Designing a minibinder against threonyl-tRNA synthetase

The target was threonyl-tRNA synthetase from Actinomycetes, the enzyme that attaches threonine to its tRNA. The sequence used may represent a single domain.

Target sequence: MSNPIGYADRPGFHRSAAAWLAPTQLVILPISGTELPNAAALARRCARLGLRAQVVGPDRGGLGARIREARPVPYQAVIGAREASADHVAPRLRDGCRLDPQPVSDVIDRISALIAAHSTELWTDATS

The starting binder, 64 residues long: SRFRERLARYFDEDQIYRLIDAFWQSPTPEEAERRFPGARELDRRLHEFHRELDREVAAARAAA

Modelled complex:
Amino acid sequence: MSNPIGYADRPGFHRSAAAWLAPTQLVILPISGTELPNAAALARRCARLGLRAQVVGPDRGGLGARIREARPVPYQAVIGAREASADHVAPRLRDGCRLDPQPVSDVIDRISALIAAHSTELWTDATS
Amino acid sequence: SRFRERLARYFDEDQIYRLIDAFWQSPTPEEAERRFPGARELDRRLHEFHRELDREVAAARAAA
């Protein structure tokens, strides 16, 4: 049985939740309402891969508040005009790392593969 | 689009991404402000801009 919400219990054990166990694995943060259709499309692509994604739009608060609330989630993707036009995103990890922009399909395929492998690392290049 | 032109008139896109990174790297708003002086004010201004635009769009659709 998964924990319905991990954010409220953050202090003291926030790094113990593996990405494959997280009730929300990817938070999608549109910069503005203009990017909501692109964020929704990304969420549908994630759903096809079995990746649990949630769109957190501007109706939920300013960027700072939304980012702080998303911090415990293993992966985050910010969608502004640049990302929408290029279909690229720089993956952000809950450990604070931001990766270079990459095609969205590559990002969500890699996240899905790491989750399927029950990886304890959020992002790996060539570790054995 | 008219929204992107209005955004560009008042906000530097690179500063918006710098804002995102500052909040991302910082556990508190105070730390974000140290990394990027003016971050909290910029965030407030940007959020209010988007809320105003959303109200304009909603009002236009209700009038149609």
């Amino acid at each position: 049985m998964s924990n319905p919400i991990g954010y409220a219990d953050r202090p003291g054990f926030h790094r113990s939740a593996a990405a494959w166990l997280a009730p929300t694995q990817l938070v999608i943060l549109p910069i503005s309402g203009t990017e909501l259709p692109n964020a929704a499309a990304l969420a549908r692509r994630c759903a096809r891969l079995g990746l649990r994604a949630q769109v957190v739009g501007p109706d939920r608060g300013g960027l700072g508040a939304r980012i702080r609330e998303a911090r415990p989630v293993p992966y985050q993707a910010v969608i502004g005009a640049r990302e929408a036009s290029a279909d690229h995103v720089a993956p952000r990890l809950r450990d604070g790392c931001r990766l270079d922009p990459q095609p969205v399909s590559d990002v969500i395929d890699r996240i899905s593969a790491l989750i399927a492998a029950h990886s304890t690392e959020l992002w790996t290049d060539a570790t054995s | 689009s008219r929204f992107r032109e209005r955004l560009a008139r008042y906000f530097d896109e690179d500063q918006i991404y710098r804002l995102i990174d500052a909040f991302w790297q910082s556990p508190t708003p105070e730390e974000a402000e140290r990394r990027f002086p003016g971050a909290r004010e910029l965030d407030r201004r940007l959020h209010e801009f988007h809320r105003e635009l959303d109200r304009e769009v909603a009002a236009a659709r209700a009038a149609a």

The site on the target combined nonpolar residues (I31, L63, I67, V78), a glycine-rich stretch (G61, G62, G64) and several arginines (R68, R71, R82, R92, R98). The binder met it mainly through its second and fourth helices. All structures and binding effects described here were computed rather than measured. Mutated positions always refer to the binder.

1. The first design combined E to M at position 13 with L to I at position 46. E13 had formed a salt bridge with target R82, and L46 had grazed target L63. Computationally, this binder compared unfavorably with the start, which remained the running best. I46 rested against L63, but M13 left R82 and binder D14 also lost its bridge there. Losing both bridges may explain the decline.

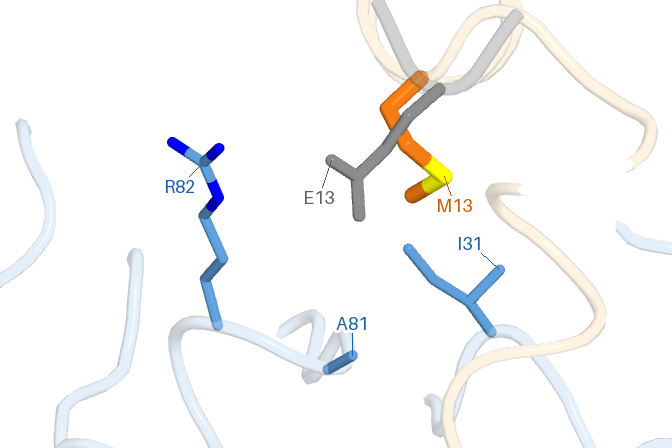
E to M at position 13 near target I31, A81 and R82, with the old side chain gray, the new one orange and target residues blue. Throughout, dashed lines are the polar contacts of just the one model drawn; the discussion ignores those that don't recur across predictions.

2. Next came D to S at position 21 and P to F at position 27. D21 had bridged to target R92 and R98, while P27 had brushed target R68 and R71. Predicted binding trailed that of the running best by a wide margin. The binder could not be placed reliably. Removing the charge that paired with two arginines was a plausible cause, though losing the loop proline could also have mattered.

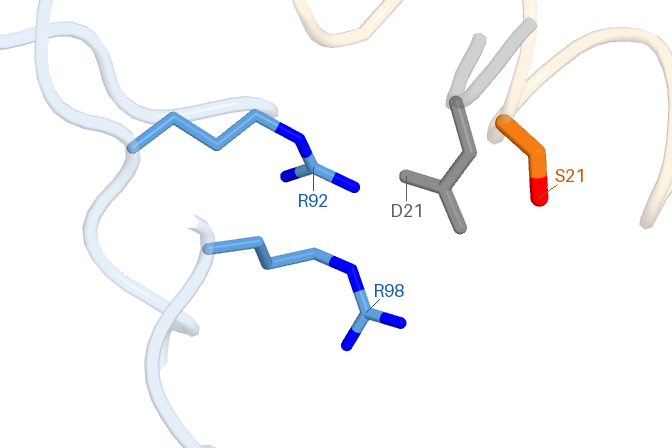
D to S at position 21, overlaid on the earlier design's pose, with target R92 and R98.

3. This design carried I to L at position 20 and S to E at position 26. I20 had touched target I31, L63, I67 and V78, and S26 had shared a backbone hydrogen bond with target R71. According to the model, the pair likely diminished binding. E26 kept that bond, but L20 lost V78 and binder F23 lost I67, suggesting that leucine's shape fitted the nonpolar patch less well.

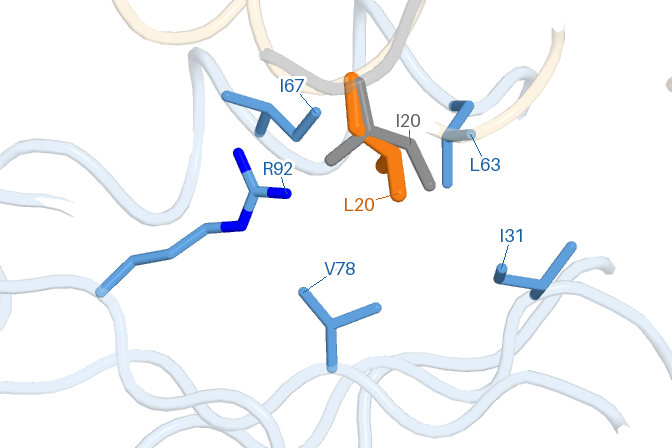
I to L at position 20, with target I31, L63, I67 and V78.

4. F to V at position 3 accompanied E to Q at position 13. F3 had leaned on target T34, and E13 had paired with target R82. Computationally, this binder bound comparably to the running best and was not kept. Both new residues only skimmed those partners, so the E13 bridge seemed dispensable while binder D14 kept its own.

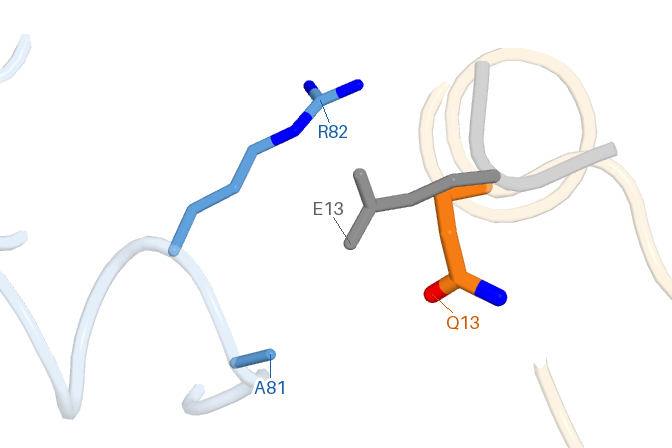
E to Q at position 13, with target A81 and R82.

5. R to F at position 4 was paired with D to S at position 21. R4 had bridged to target E35 and touched A81, while D21 had held target R92 and R98. Predicted binding fell far behind that of the running best, again without a reliable pose. The mutation shared with design 2 pointed to D21 as important, although it was never changed alone.

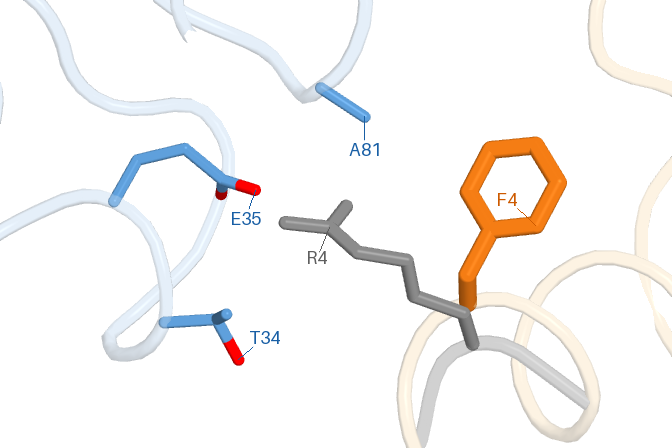
R to F at position 4, overlaid on the earlier design's pose, with target T34, E35 and A81.

6. The next mutations were L to V at position 19 and F to E at position 23. L19 had grazed target L63, and F23 had lain against target G64 and I67, with a backbone hydrogen bond to R71. The model indicated that they likely weakened binding. V19 made no lasting contact. E23 kept the packing and bridged to target R68 but lost the R71 bond. A carboxylate may have been costly against this nonpolar surface.

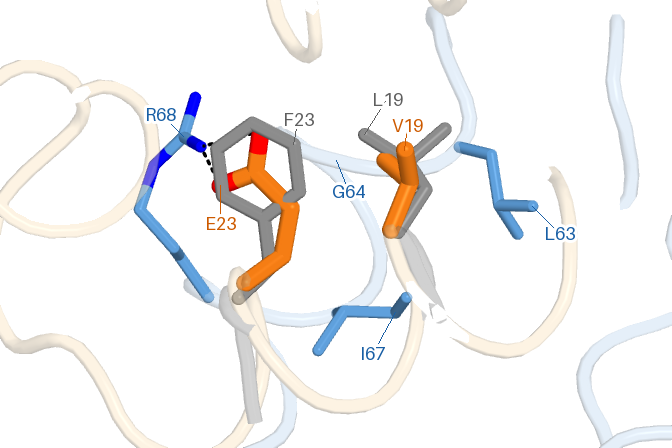
F to E at position 23 and L to V at position 19, with target L63, G64, I67 and R68.

7. Q to D at position 25 came with D to L at position 54. Q25 had brushed target R71, and D54 had no stable partner. Computationally, this binder compared favorably with the running best and replaced it. D25 bridged to target R98, and binder W24 gained contact with target L93 and a hydrogen bond to the G96 backbone. As L54 found no stable partner, the new charge pair was the likelier contributor.

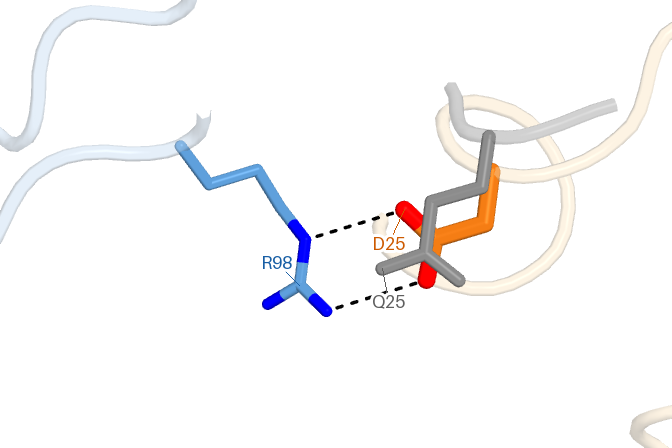
Q to D at position 25, with target R98.

8. This design introduced I to V at position 20 and W to F at position 24. I20 had covered the nonpolar patch, and W24 had touched target Q76, R92, L93, G96 and R98. Predicted binding resembled that of the running best, which stayed. V20 traded target I31 for R92. F24 kept the ring's packing partners and exchanged the hydrogen bond to G96 for a backbone one with target R71, so a smaller aromatic ring appeared sufficient.

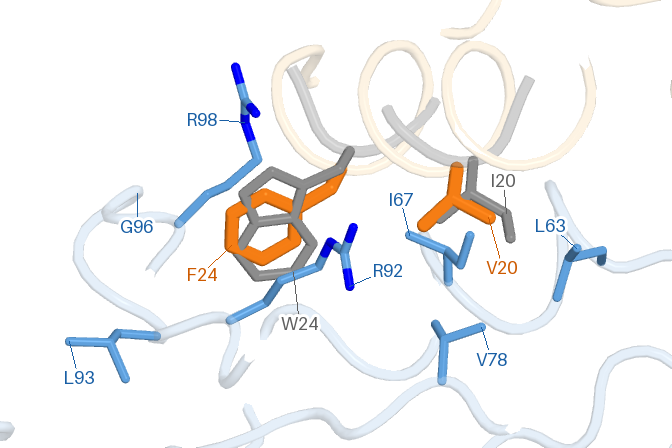
W to F at position 24 and I to V at position 20, with target L63, I67, V78, R92, L93, G96 and R98.

9. Y to E at position 17 was combined with W to F at position 24. Y17 had touched target I31, R82 and E83, hydrogen bonding to the last, and W24 had lain against target R92 and its neighbors. By the model's account, binding likely diminished. E17 bridged to R92 but sat near the like-charged E83. Since F24 had been tolerated before, repulsion and the missing tyrosine ring were the likelier causes.

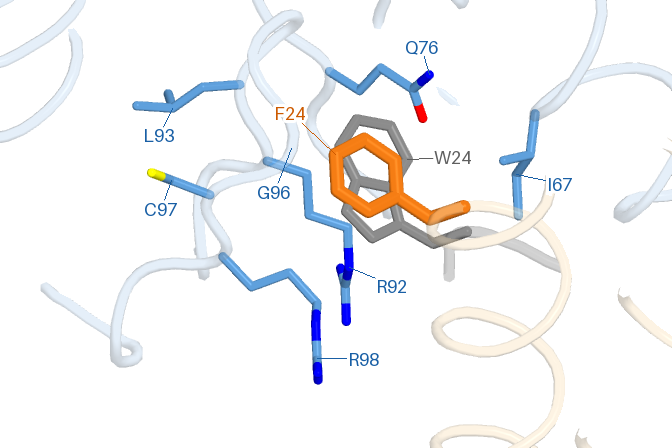
W to F at position 24, with target I67, Q76, R92, L93, G96 and R98.

10. Next were R to H at position 4 and D to Y at position 14. R4 had engaged target T34, E35 and N38, and D14 had bridged to target R82. Computationally, this binder bound less favorably than the running best. H4 touched target A81, Y14 had no lasting partner, and binder E13 also let go of R82. As in design 1, leaving that arginine without either acid probably hurt.

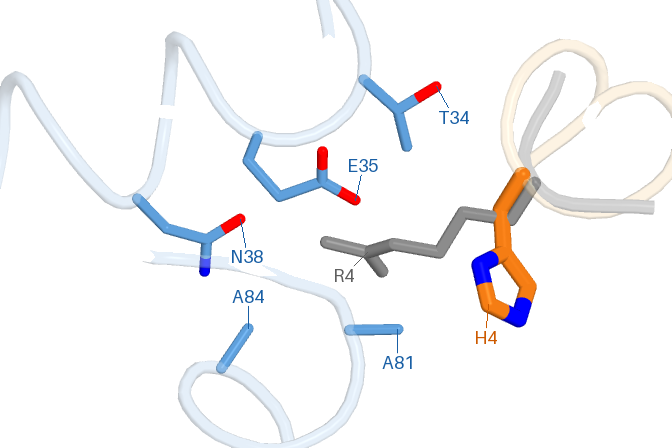
R to H at position 4, with target T34, E35, N38 and A81.

11. I to V at position 20 was tried with H to N at position 50. I20 had covered the nonpolar patch, and H50 had touched target P58. Predicted binding surpassed that of the running best, and both mutations were carried forward. V20 touched only target I67 and V78, while N50 met target S32 and P58 and hydrogen bonded to the backbone of I31 and G33. Those bonds, well suited to a small amide, plausibly drove the gain.

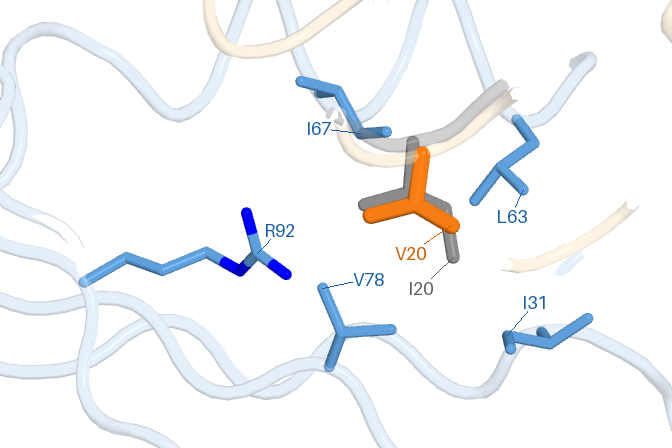
I to V at position 20, with target I31, L63, I67 and V78.

12. This design carried R to W at position 4 and F to L at position 23. R4 had contacted target E35 and A81, and F23 had covered target G64 and I67. In the model, the pair likely had no effect on binding, and it was not kept. W4 made no stable contact, whereas L23 retained both partners and added target L63. The R4 bridge seemed expendable, and an aliphatic side chain seemed adequate at position 23.

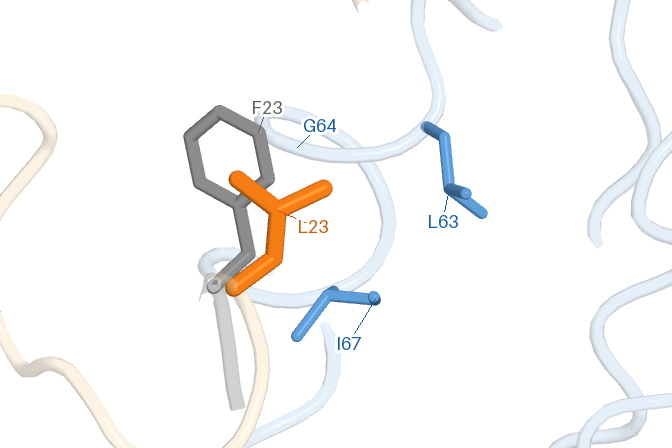
F to L at position 23, with target L63, G64 and I67.

13. F to H at position 3 accompanied Y to P at position 17. F3 had skimmed target T34. Y17 had touched target I31 and hydrogen bonded to E83 and the backbone of A81 and R82. Computationally, this binder compared unfavorably with the running best. H3 rested on T34, but P17 hardly reached R82. Proline probably hurt by removing the tyrosine's contacts, and may also have strained the helix.

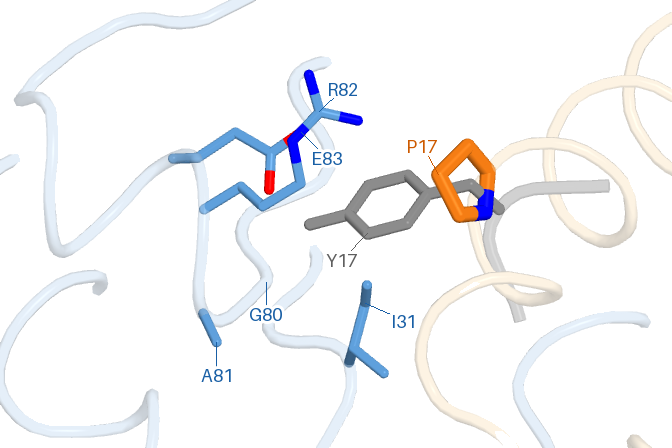
Y to P at position 17, with target I31, A81, R82 and E83.

14. Next came I to A at position 16 and Y to F at position 17. Both old residues had touched target I31, and Y17 had hydrogen bonded to target A81, R82 and E83. Predicted binding lagged far behind that of the running best. Both replacements still touched I31, but F17 made no hydrogen bonds, and binder N50 lost its bond to I31. The missing hydroxyl was a likely factor, though proline had cost less, so the smaller A16 may have contributed too.

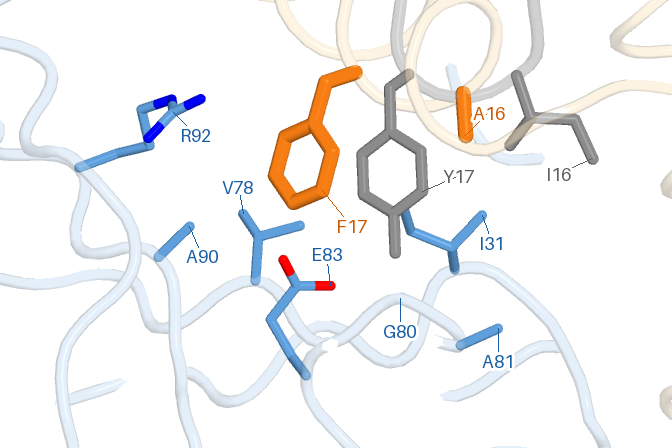
Y to F at position 17 and I to A at position 16, with target I31, V78, E83 and A90.

15. W to F at position 24 was paired with V to M at position 57. W24's partners had included target I67, Q76, R92, L93 and G96, while V57 had no steady one. The model suggested that the pair likely enhanced binding, and this became the running best. F24 kept most of the packing without the G96 hydrogen bond, and M57 reached target G33. Since F24 had brought no evident gain earlier, methionine's longer reach may have made the difference.

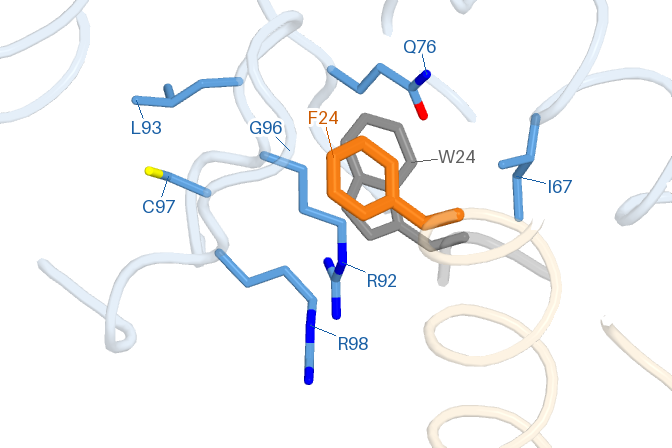
W to F at position 24, with target I67, Q76, R92, L93, G96 and R98.

16. This design combined D to E at position 14 with D to F at position 43. D14 had bridged to target R82, and D43 had hydrogen bonded to the backbone of target L63 and G64. Computationally, it bound far less favorably than the running best. E14 kept its bridge, whereas F43 merely lay against L63 and G64. Aspartate had probably capped the exposed backbone amides at the start of that target helix, which phenylalanine cannot do.

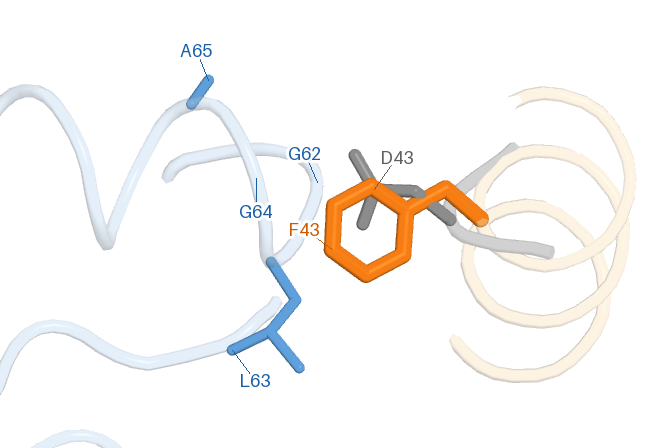
D to F at position 43, with target G62, L63, G64 and A65.

17. V to D at position 20 came with F to W at position 24. V20 had touched target L63, I67, V78 and R92, and F24 had contacted target I67, Q76, R92 and nearby loop residues. From the model's results, binding was likely unchanged, and the running best stayed. W24 kept most of the ring's contacts. D20 retained V78 and bridged to R92, while binder D21 lost its bridge there. The new charge pair may have offset the losses.

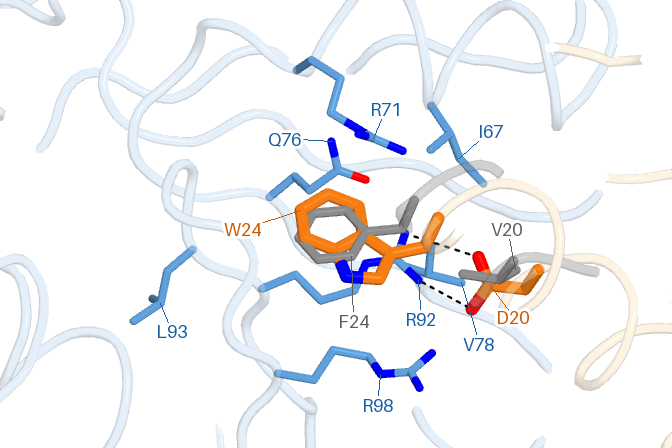
F to W at position 24 and V to D at position 20, with target I67, Q76, V78, R92 and R98.

The best overall was design 15, predicted to bind far better than the start. It carried I to V at position 20, W to F at position 24, Q to D at position 25, H to N at position 50, D to L at position 54 and V to M at position 57. In this complex, binder L54 rested against target P58 and D59.

Final sequence: SRFRERLARYFDEDQIYRLVDAFFDSPTPEEAERRFPGARELDRRLHEFNRELLREMAAARAAA

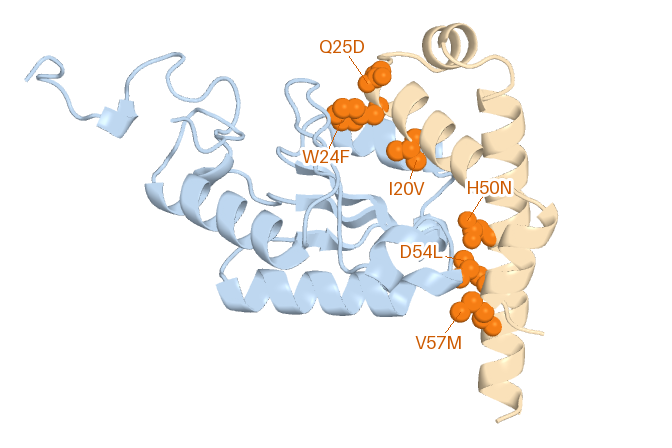
The whole final complex, with the target pale blue, the binder pale orange and side chains that differ from the start as orange spheres.

Because mutations came in pairs, the preferences of single positions remained inferences. On the binder's second helix, the predictions favored acids facing the target's arginines: aspartate at positions 21 and 25 for R92 and R98, and an acid at position 14 for R82. They also favored tyrosine at 17 beside isoleucine at 16, a nonpolar side chain at 23 and an aromatic ring at 24. Position 20 accepted valine, isoleucine or even aspartate. On the fourth helix, they favored small polar groups that bond to the target's backbone, aspartate at 43 and asparagine at 50, with leucine at 54 and methionine at 57 extending the packing. The predictions argued against replacing binder Y17, D21 or D43, leaving target R82 without an acidic partner and, more tentatively, placing leucine at 20 or glutamate at 23.